Scientist: The target is a HicA protein from Micromonosporaceae, with this sequence: MEIGEAMQLIAEEAERQGFLVRQTRSSMWHFRKGNDNWLVSPKDAGDVLEVLRVLISAGLDWSLHKEG

The starting binder is this nanobody: QVQLVESGGGLVQAGGSLRLSCAASGSLTGIRGRGWYRQAPGKQRELVAAISSGGSIDYADSVKGRFTISRDNAKNTVYLQMNSLKPGDTAVYYCNLERRLRNIEIIYWGQGTQVTVSS

This is the structural model for those sequences.
């Protein structure tokens, strides 16, 4: 799975769960929930996994996507 | 995830002092900086003081000489010593913490503590 495709999946699910998400460039995303902000520019799969980890720590439920 | 807990706010007479504390817990790797901001009713949140991981300190002009930011890394706590308080310092004070992990920048905020300065 390409980085952009994975990030789009994460962004769409985060929006469904109440995060505000904006992609500011083809490789940069801004997530916001309450007073917390995540500005991310993932360059590899490790970065994508770290984005997912920090969002899960902030309350994102990713259980339905773990098989994917 | 990081939790920030502010304490030390309250009601104080003009000319008085308060010391705010902001204790951090949770995932505390990659800290780039800590800061204090304030927001009075009807106004935008403004920087009061910030301290970088390398120890560089920045103050708003309106508080220079009266406020001092400091930190205790062993307790993961930053402080704001506020002296010579003025009614114009009345605001909700928020601490923040900035982390960087790989190519991810994260900004956390506390829930705020009220400071009220009466004349």
């Amino acid at each position: 799975m390409e980085i952009g495709e994975a990030m789009q999946l994460i962004a769409e699910e985060a929006e469904r769960q109440g995060f505000l998400v904006r992609q500011t460039r083809s490789s940069m995303w801004h997530f916001r929930k309450g007073n917390d902000n995540w500005l991310v520019s993932p360059k590899d799969a490790g970065d994508v996994l770290e984005v997912l980890r920090v969002l899960i720590s902030a309350g994102l439920d990713w259980s339905l996507h773990k098989e994917g | 995830q990081v939790q920030l807990v502010e304490s030390g706010g309250g009601l104080v007479q003009a000319g008085g002092s308060l010391r705010l504390s902001c204790a951090a817990s949770g995932s505390l790797t990659g800290i780039r900086g800590r800061g204090w901001y304030r927001q009075a009713p009807g106004k935008q949140r403004e920087l009061v003081a910030a301290i970088s991981s390398g120890g560089s300190i920045d103050y708003a002009d309106s508080v220079k000489g009266r406020f001092t930011i400091s930190r205790d890394n062993a307790k993961n706590t930053v402080y704001l010593q506020m002296n010579s308080l003025k009614p114009g310092d009345t605001a909700v004070y928020y601490c923040n913490l900035e982390r960087r992990l790989r190519n991810i920048e994260i900004i956390y905020w506390g829930q705020g503590t009220q400071v009220t300065v009466s004349s």

How does it sit?

Colleague: The structures and binding changes here are all computed, with no confirmation by measurement. Numbering runs sequentially along each chain, without an antibody scheme.

The binder's CDR3 lies along a target strand, where Asn103, Glu105 and Ile107 make backbone hydrogen bonds with the target's Ser41, Leu39 and Asn37. Binder Ile104 packs against target Val40, Glu50 and Val51, and Ile106 against Trp38 and Val54. Binder Arg102 forms salt bridges with target Asp44 and Asp47, while Leu101 rests on Glu50. From the framework, Gln1 and Trp109 reach the target's Asp36 and Asn35, respectively.

Scientist: Rate Tyr108 to His in the binder: helps, hurts, or neutral?

Colleague: It is predicted to help greatly. At the end of CDR3, tyrosine only grazes the target's Asp36, whereas histidine hydrogen-bonds to it. The smaller ring probably places a donor where the carboxylate can use it. This variant becomes the parent sequence.

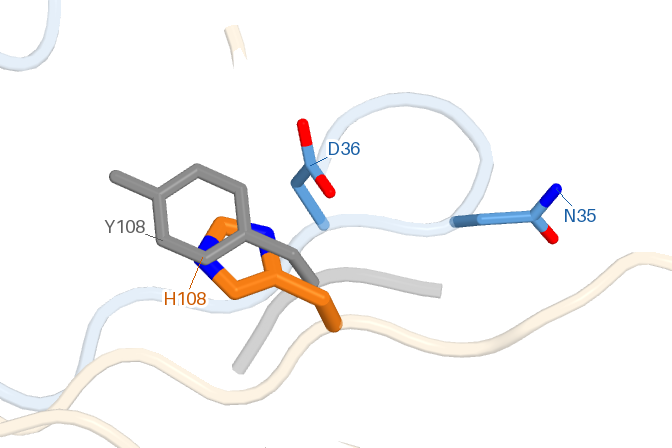
Tyr108 to His near target Asn35 and Asp36, with the old side chain gray, the new one orange and target residues blue. Dashes in these pictures mark polar contacts in a single prediction; the description keeps to bonds found in a majority of the models.

Scientist: Would you expect Leu101 to Gln to destabilise the complex?

Colleague: Yes, the complex is likely destabilised. In the parent sequence, this CDR3 leucine lightly brushes Glu50, Arg53 and Val54 on the target helix. Glutamine hydrogen-bonds to Glu50, but that bond may not repay the cost of taking polar groups away from water. Leucine stays.

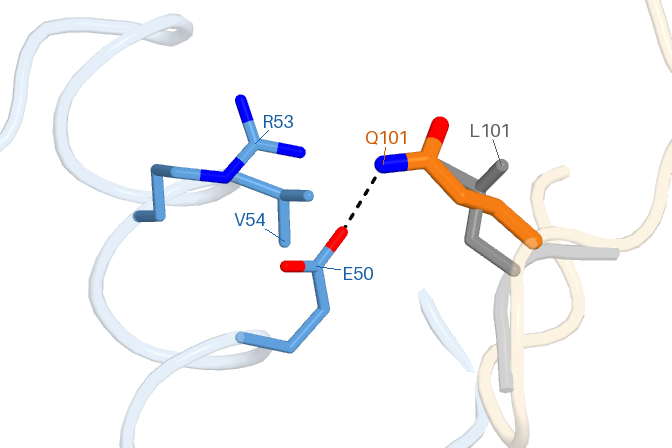
Leu101 to Gln beside target Glu50, Arg53 and Val54.

Scientist: Should I expect Asn103 to Phe to leave binding intact, or change it?

Colleague: Change it for the better, by prediction. Asparagine hydrogen-bonds to target Asp47, and its backbone pairs with Ser41. Phenylalanine gives up those bonds and spreads over Val40, Ser41, Pro42, Asp47, Glu50 and Val51, between the target's strand and helix. Covering this partly nonpolar patch seems to outweigh the losses, which include binder Arg102's salt bridge to Asp44. Phe103 joins the parent sequence.

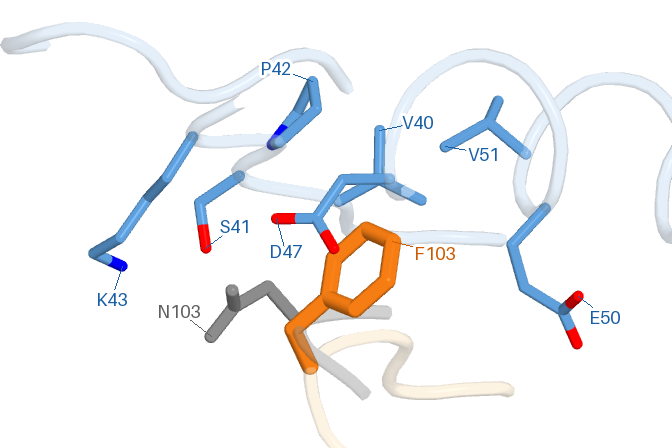
Asn103 to Phe among target Val40, Ser41, Pro42, Lys43, Asp47, Glu50 and Val51.

Scientist: Would swapping the parent sequence for the Phe103 to Tyr variant improve our hit?

Colleague: No, the prediction is a large setback. Tyrosine leaves most of phenylalanine's patch and lies against target Lys43 and Asp47, with the backbone bond to Ser41 restored. Its hydroxyl may be hard to bury where the plain ring sits. Phenylalanine remains.

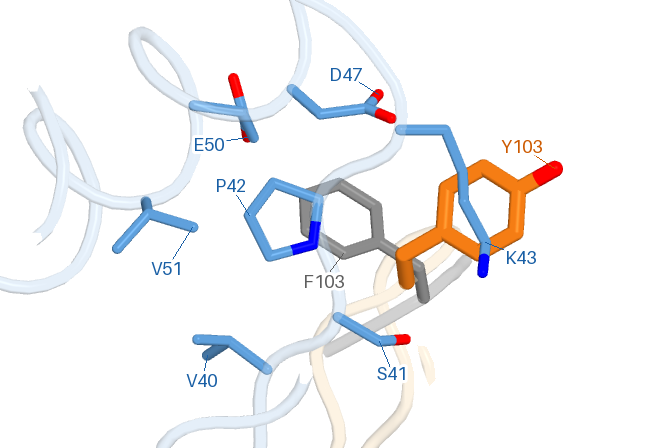
Phe103 to Tyr, with target Val40 through Lys43, Asp47, Glu50 and Val51.

Scientist: Is Phe103 to His something I'd regret ordering, binding-wise?

Colleague: Probably, since modelled binding gets worse. Histidine also shifts toward target Lys43 and hydrogen-bonds to Asp47, much as asparagine does in the starting design. Even with binder Arg102 regaining Asp44, polar contacts appear to be a poor trade for nonpolar packing here. The parent sequence stands.

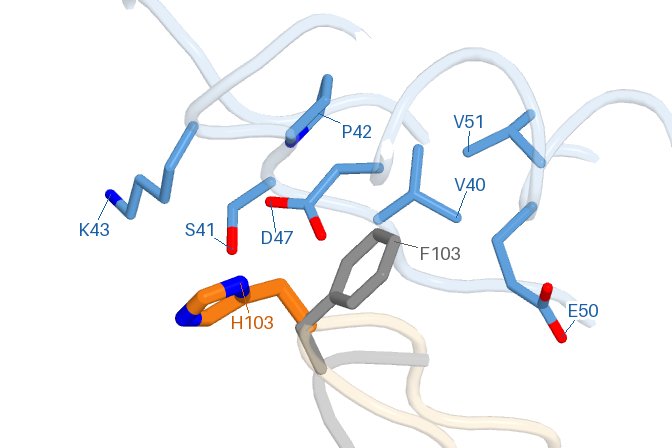
Phe103 to His near target Ser41, Pro42, Lys43, Asp47 and their neighbours.

Scientist: Evaluate the effect of Ile106 to Leu on affinity.

Colleague: Predicted affinity falls sharply, so isoleucine stays. Both side chains pack against the target's Trp38, and the contacts don't account for the gap. One possibility is that isoleucine, which branches next to the backbone, better supports the extended shape of this part of CDR3.

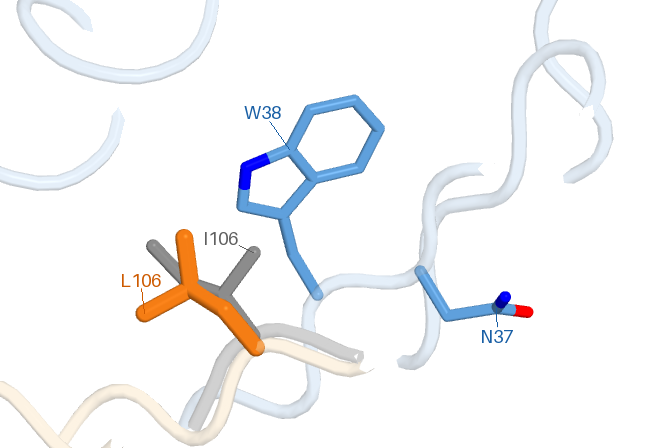
Ile106 to Leu beside target Asn37 and Trp38.

Scientist: How does Ile104 to Val rate?

Colleague: It hurts badly in the prediction. Isoleucine reaches Val40 on the target strand and Glu50, Val51 and Val54 on the helix. Valine, one carbon shorter, keeps only Val40 and Val54, which suggests a less complete fit between strand and helix. The replacement is dropped.

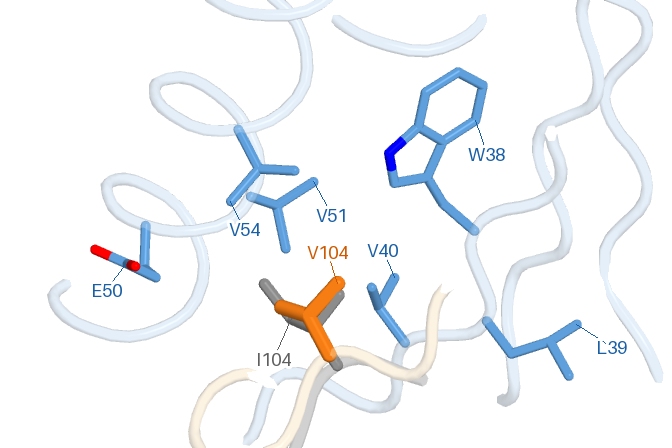
Ile104 to Val, with target Trp38, Leu39, Val40, Glu50, Val51 and Val54.

Scientist: Would Ile107 to Trp make the complex less stable?

Colleague: No, it is likely stabilised. Isoleucine holds the target's Asn37 through backbone hydrogen bonds. Tryptophan keeps these and lays its broad ring against His30, Asn37 and Leu39, plausibly covering a face of the target's strands that isoleucine leaves unused. Binder His108 also gains packing against Asp36. Trp107 is carried forward in the parent sequence.

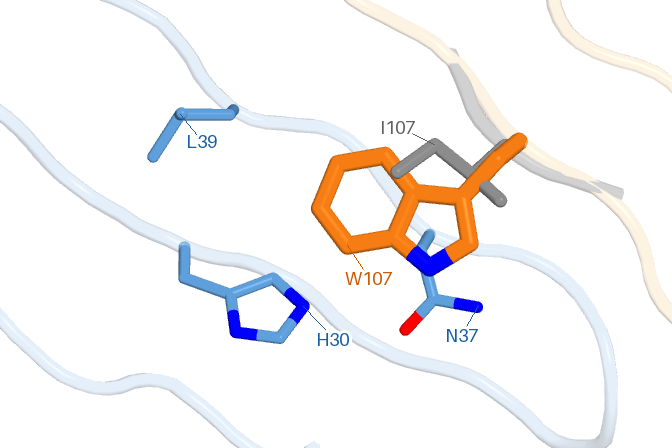
Ile107 to Trp against target His30, Asn37 and Leu39.

Scientist: Does Ile104 to Leu leave binding intact, or change it?

Colleague: It is expected to change it, much for the worse. Leucine keeps target Val40 but loses the helix contacts with Glu50, Val51 and Val54. Since it is the same size as isoleucine, the position of the branch probably matters. Isoleucine is retained.

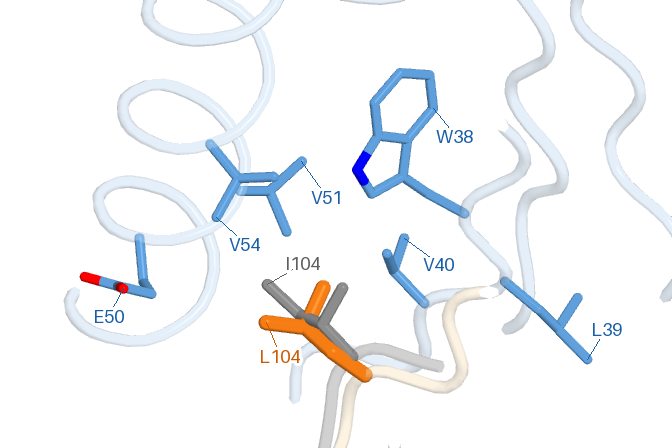
Ile104 to Leu near target Trp38 through Val40, Glu50, Val51 and Val54.

Scientist: Would the Phe103 to Ile variant improve on the parent sequence?

Colleague: No, it is predicted to be a lateral change. Isoleucine touches only target Asp47, losing Ser41, Pro42, Glu50 and Val51, while binder Ile104 picks up Trp38. The contacts don't readily explain the tie, but it suggests that nonpolar character matters more here than having a ring. Phenylalanine stays.

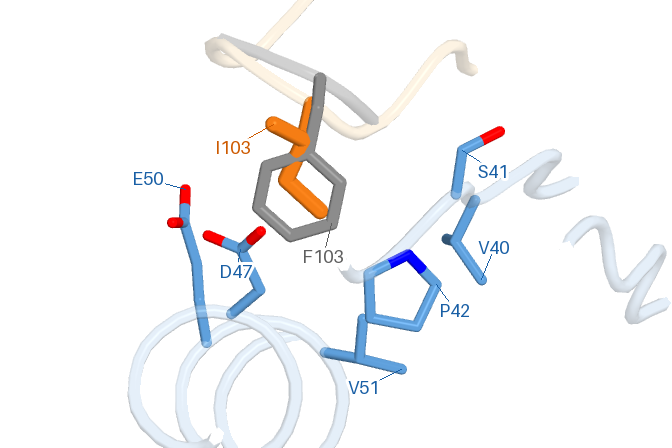
Phe103 to Ile, with target Val40, Ser41, Pro42, Asp47, Glu50 and Val51.

Scientist: With Trp107 now in place, would I regret ordering Phe103 to Tyr?

Colleague: Probably, as computed binding again gets much worse. Tyrosine once more trades the packing around target Pro42 and Val51 for Lys43 and the Ser41 backbone bond, and binder Glu105 loses its packing on Leu39. The hydroxyl seems unwelcome in either background, and the parent sequence is unchanged.

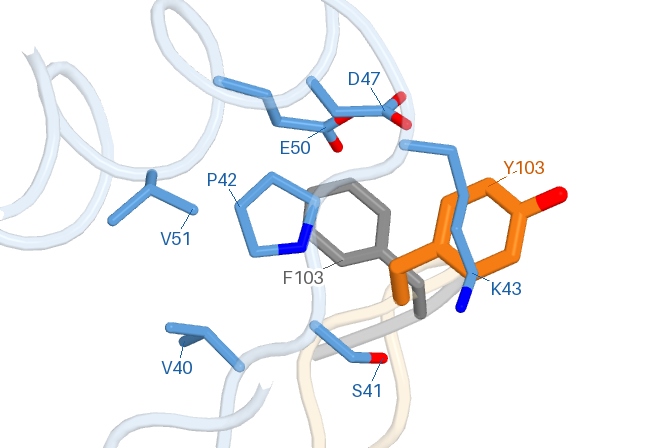
Phe103 to Tyr in the Trp107 background, with target Val40 through Lys43, Asp47, Glu50 and Val51.

Scientist: Evaluate the effect of Glu105 to Arg on affinity.

Colleague: There is no discernible effect on predicted affinity. Arginine loses glutamate's packing against target Leu39 but keeps the backbone hydrogen bond to it. That the charge can be reversed suggests this position works mainly through its backbone. Glutamate remains.

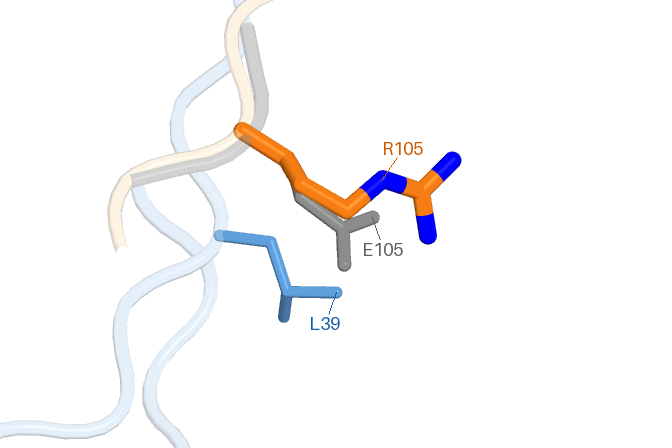
Glu105 to Arg beside target Leu39.

Scientist: Is His108 to Met helpful, harmful or neutral?

Colleague: Harmful, according to the prediction. Methionine still packs against target Asp36 but has no donor to replace histidine's hydrogen bond. Together with tyrosine's weaker showing, this points to that bond as the useful feature. Histidine is kept.

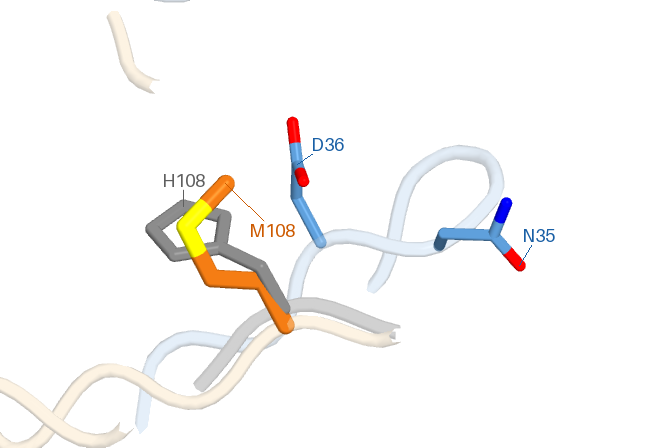
His108 to Met near target Asn35 and Asp36.

Scientist: Would you expect Ile104 to Tyr to destabilise the complex?

Colleague: Yes, it is likely destabilised severely. No reliable binding arrangement emerges for this variant, so its contacts can't be described. A bulky ring with a hydroxyl may not suit the spot isoleucine occupies among the target's valines. The parent sequence stands.

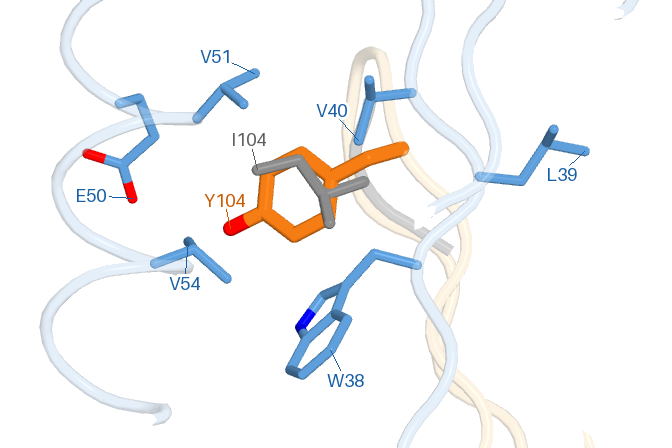
Ile104 to Tyr, with target Trp38, Leu39, Val40, Glu50, Val51 and Val54.

Scientist: Should Ile104 to Ala preserve binding, or change it?

Colleague: Change it for the worse, in the prediction, so isoleucine stays. Alanine keeps target Val40 and loses the helix. Binder Phe103 rearranges, giving up its packing on Ser41 and Pro42 while reaching Val54 and making the Ser41 backbone bond. That adjustment might be why alanine costs less than valine or leucine, although it is smaller than either.

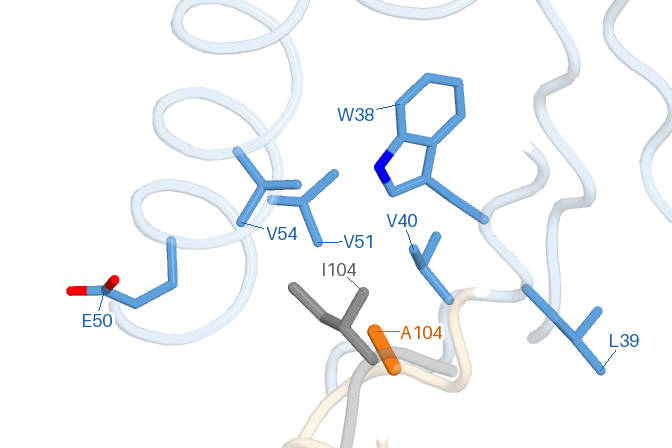
Ile104 to Ala near target Trp38 through Val40, Glu50, Val51 and Val54.

Scientist: Would switching to the Ile104 to Phe variant improve our hit?

Colleague: No, a large setback is predicted. Phenylalanine touches target Val40, Glu50, Val51 and Val54, just as isoleucine does, so the contacts alone give no explanation. The rigid ring may reach the same neighbours while fitting them poorly. The replacement is set aside.

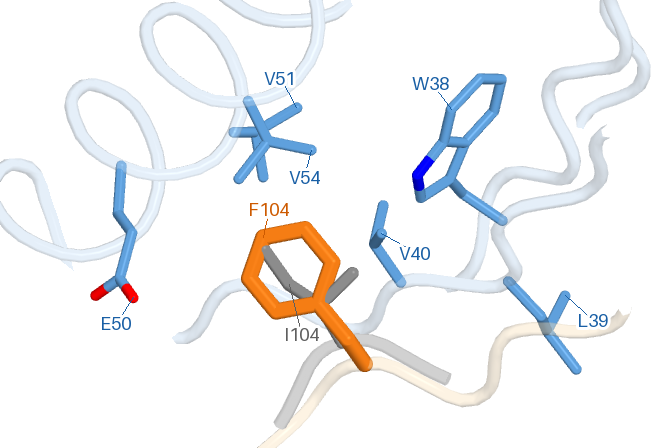
Ile104 to Phe among target Trp38, Leu39, Val40, Glu50, Val51 and Val54.

Scientist: Is Glu105 to His an order I'd regret?

Colleague: Not really, since modelled binding is about the same. Like arginine, histidine keeps the backbone bond with target Leu39 and loses the packing against it, further evidence that this side chain contributes little. With nothing gained, glutamate stays.

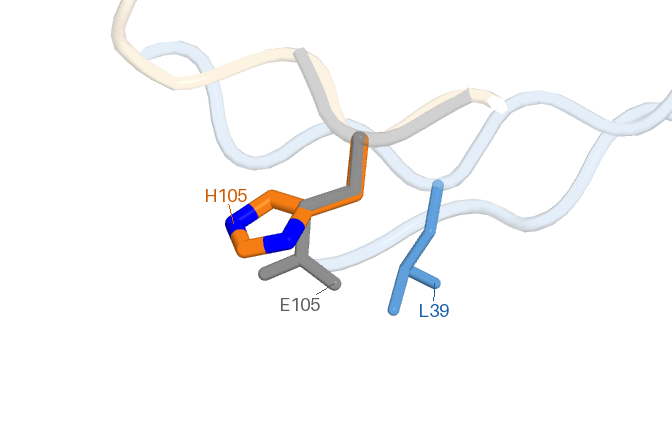
Glu105 to His beside target Leu39.

Scientist: What does Arg102 to Ile do to affinity?

Colleague: Computed affinity drops steeply. This CDR3 arginine forms a salt bridge with target Asp47, whereas isoleucine makes no lasting contact, and binder Ile104 also loses Glu50. Removing a positive charge beside the acidic end of the target helix is the likely cause. Arginine remains.

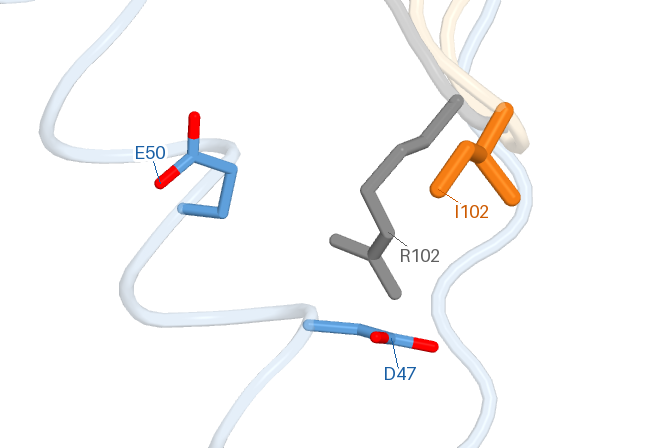
Arg102 to Ile near target Asp47 and Glu50.

Scientist: Which design comes out best overall?

Colleague: The one combining Tyr108 to His, Asn103 to Phe and Ile107 to Trp. It is predicted to bind far better than the start, with a confidently modelled interface. Its sequence is: QVQLVESGGGLVQAGGSLRLSCAASGSLTGIRGRGWYRQAPGKQRELVAAISSGGSIDYADSVKGRFTISRDNAKNTVYLQMNSLKPGDTAVYYCNLERRLRFIEIWHWGQGTQVTVSS

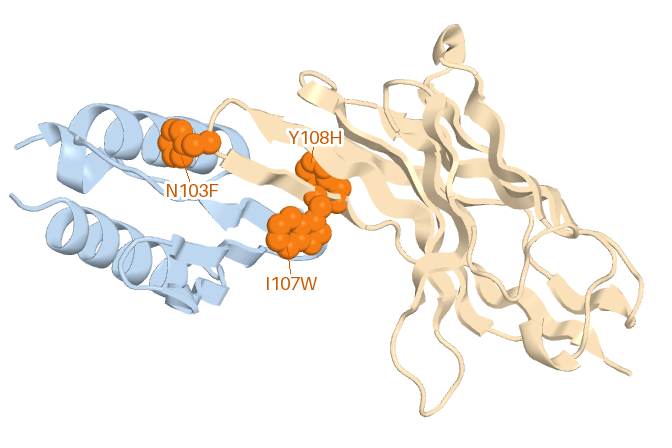
The whole final complex, with the target pale blue, the binder pale orange and side chains that differ from the start as orange spheres.

Scientist: So what does this target want from a binder?

Colleague: The predictions favor an extended CDR3 whose backbone pairs with the target's Leu39 and Asn37, continuing to Asn35 through framework Trp109. Along it, they favor arginine at binder position 102 for Asp47, a nonpolar phenylalanine or isoleucine at 103, and specifically isoleucine at 104 between strand and helix. Position 105 accepts glutamate, arginine or histidine. Beyond that, they favor isoleucine at 106 against Trp38, tryptophan at 107 over His30 and Leu39, and histidine at 108 to hydrogen-bond with Asp36.

They disfavor polar side chains at 103, glutamine in place of Leu101, and losing the charge at 102 or the hydrogen bond at 108. They also warn against treating hydrophobic residues as interchangeable: leucine fares badly at both 104 and 106, and neither the smaller nor the larger replacements at 104 match isoleucine.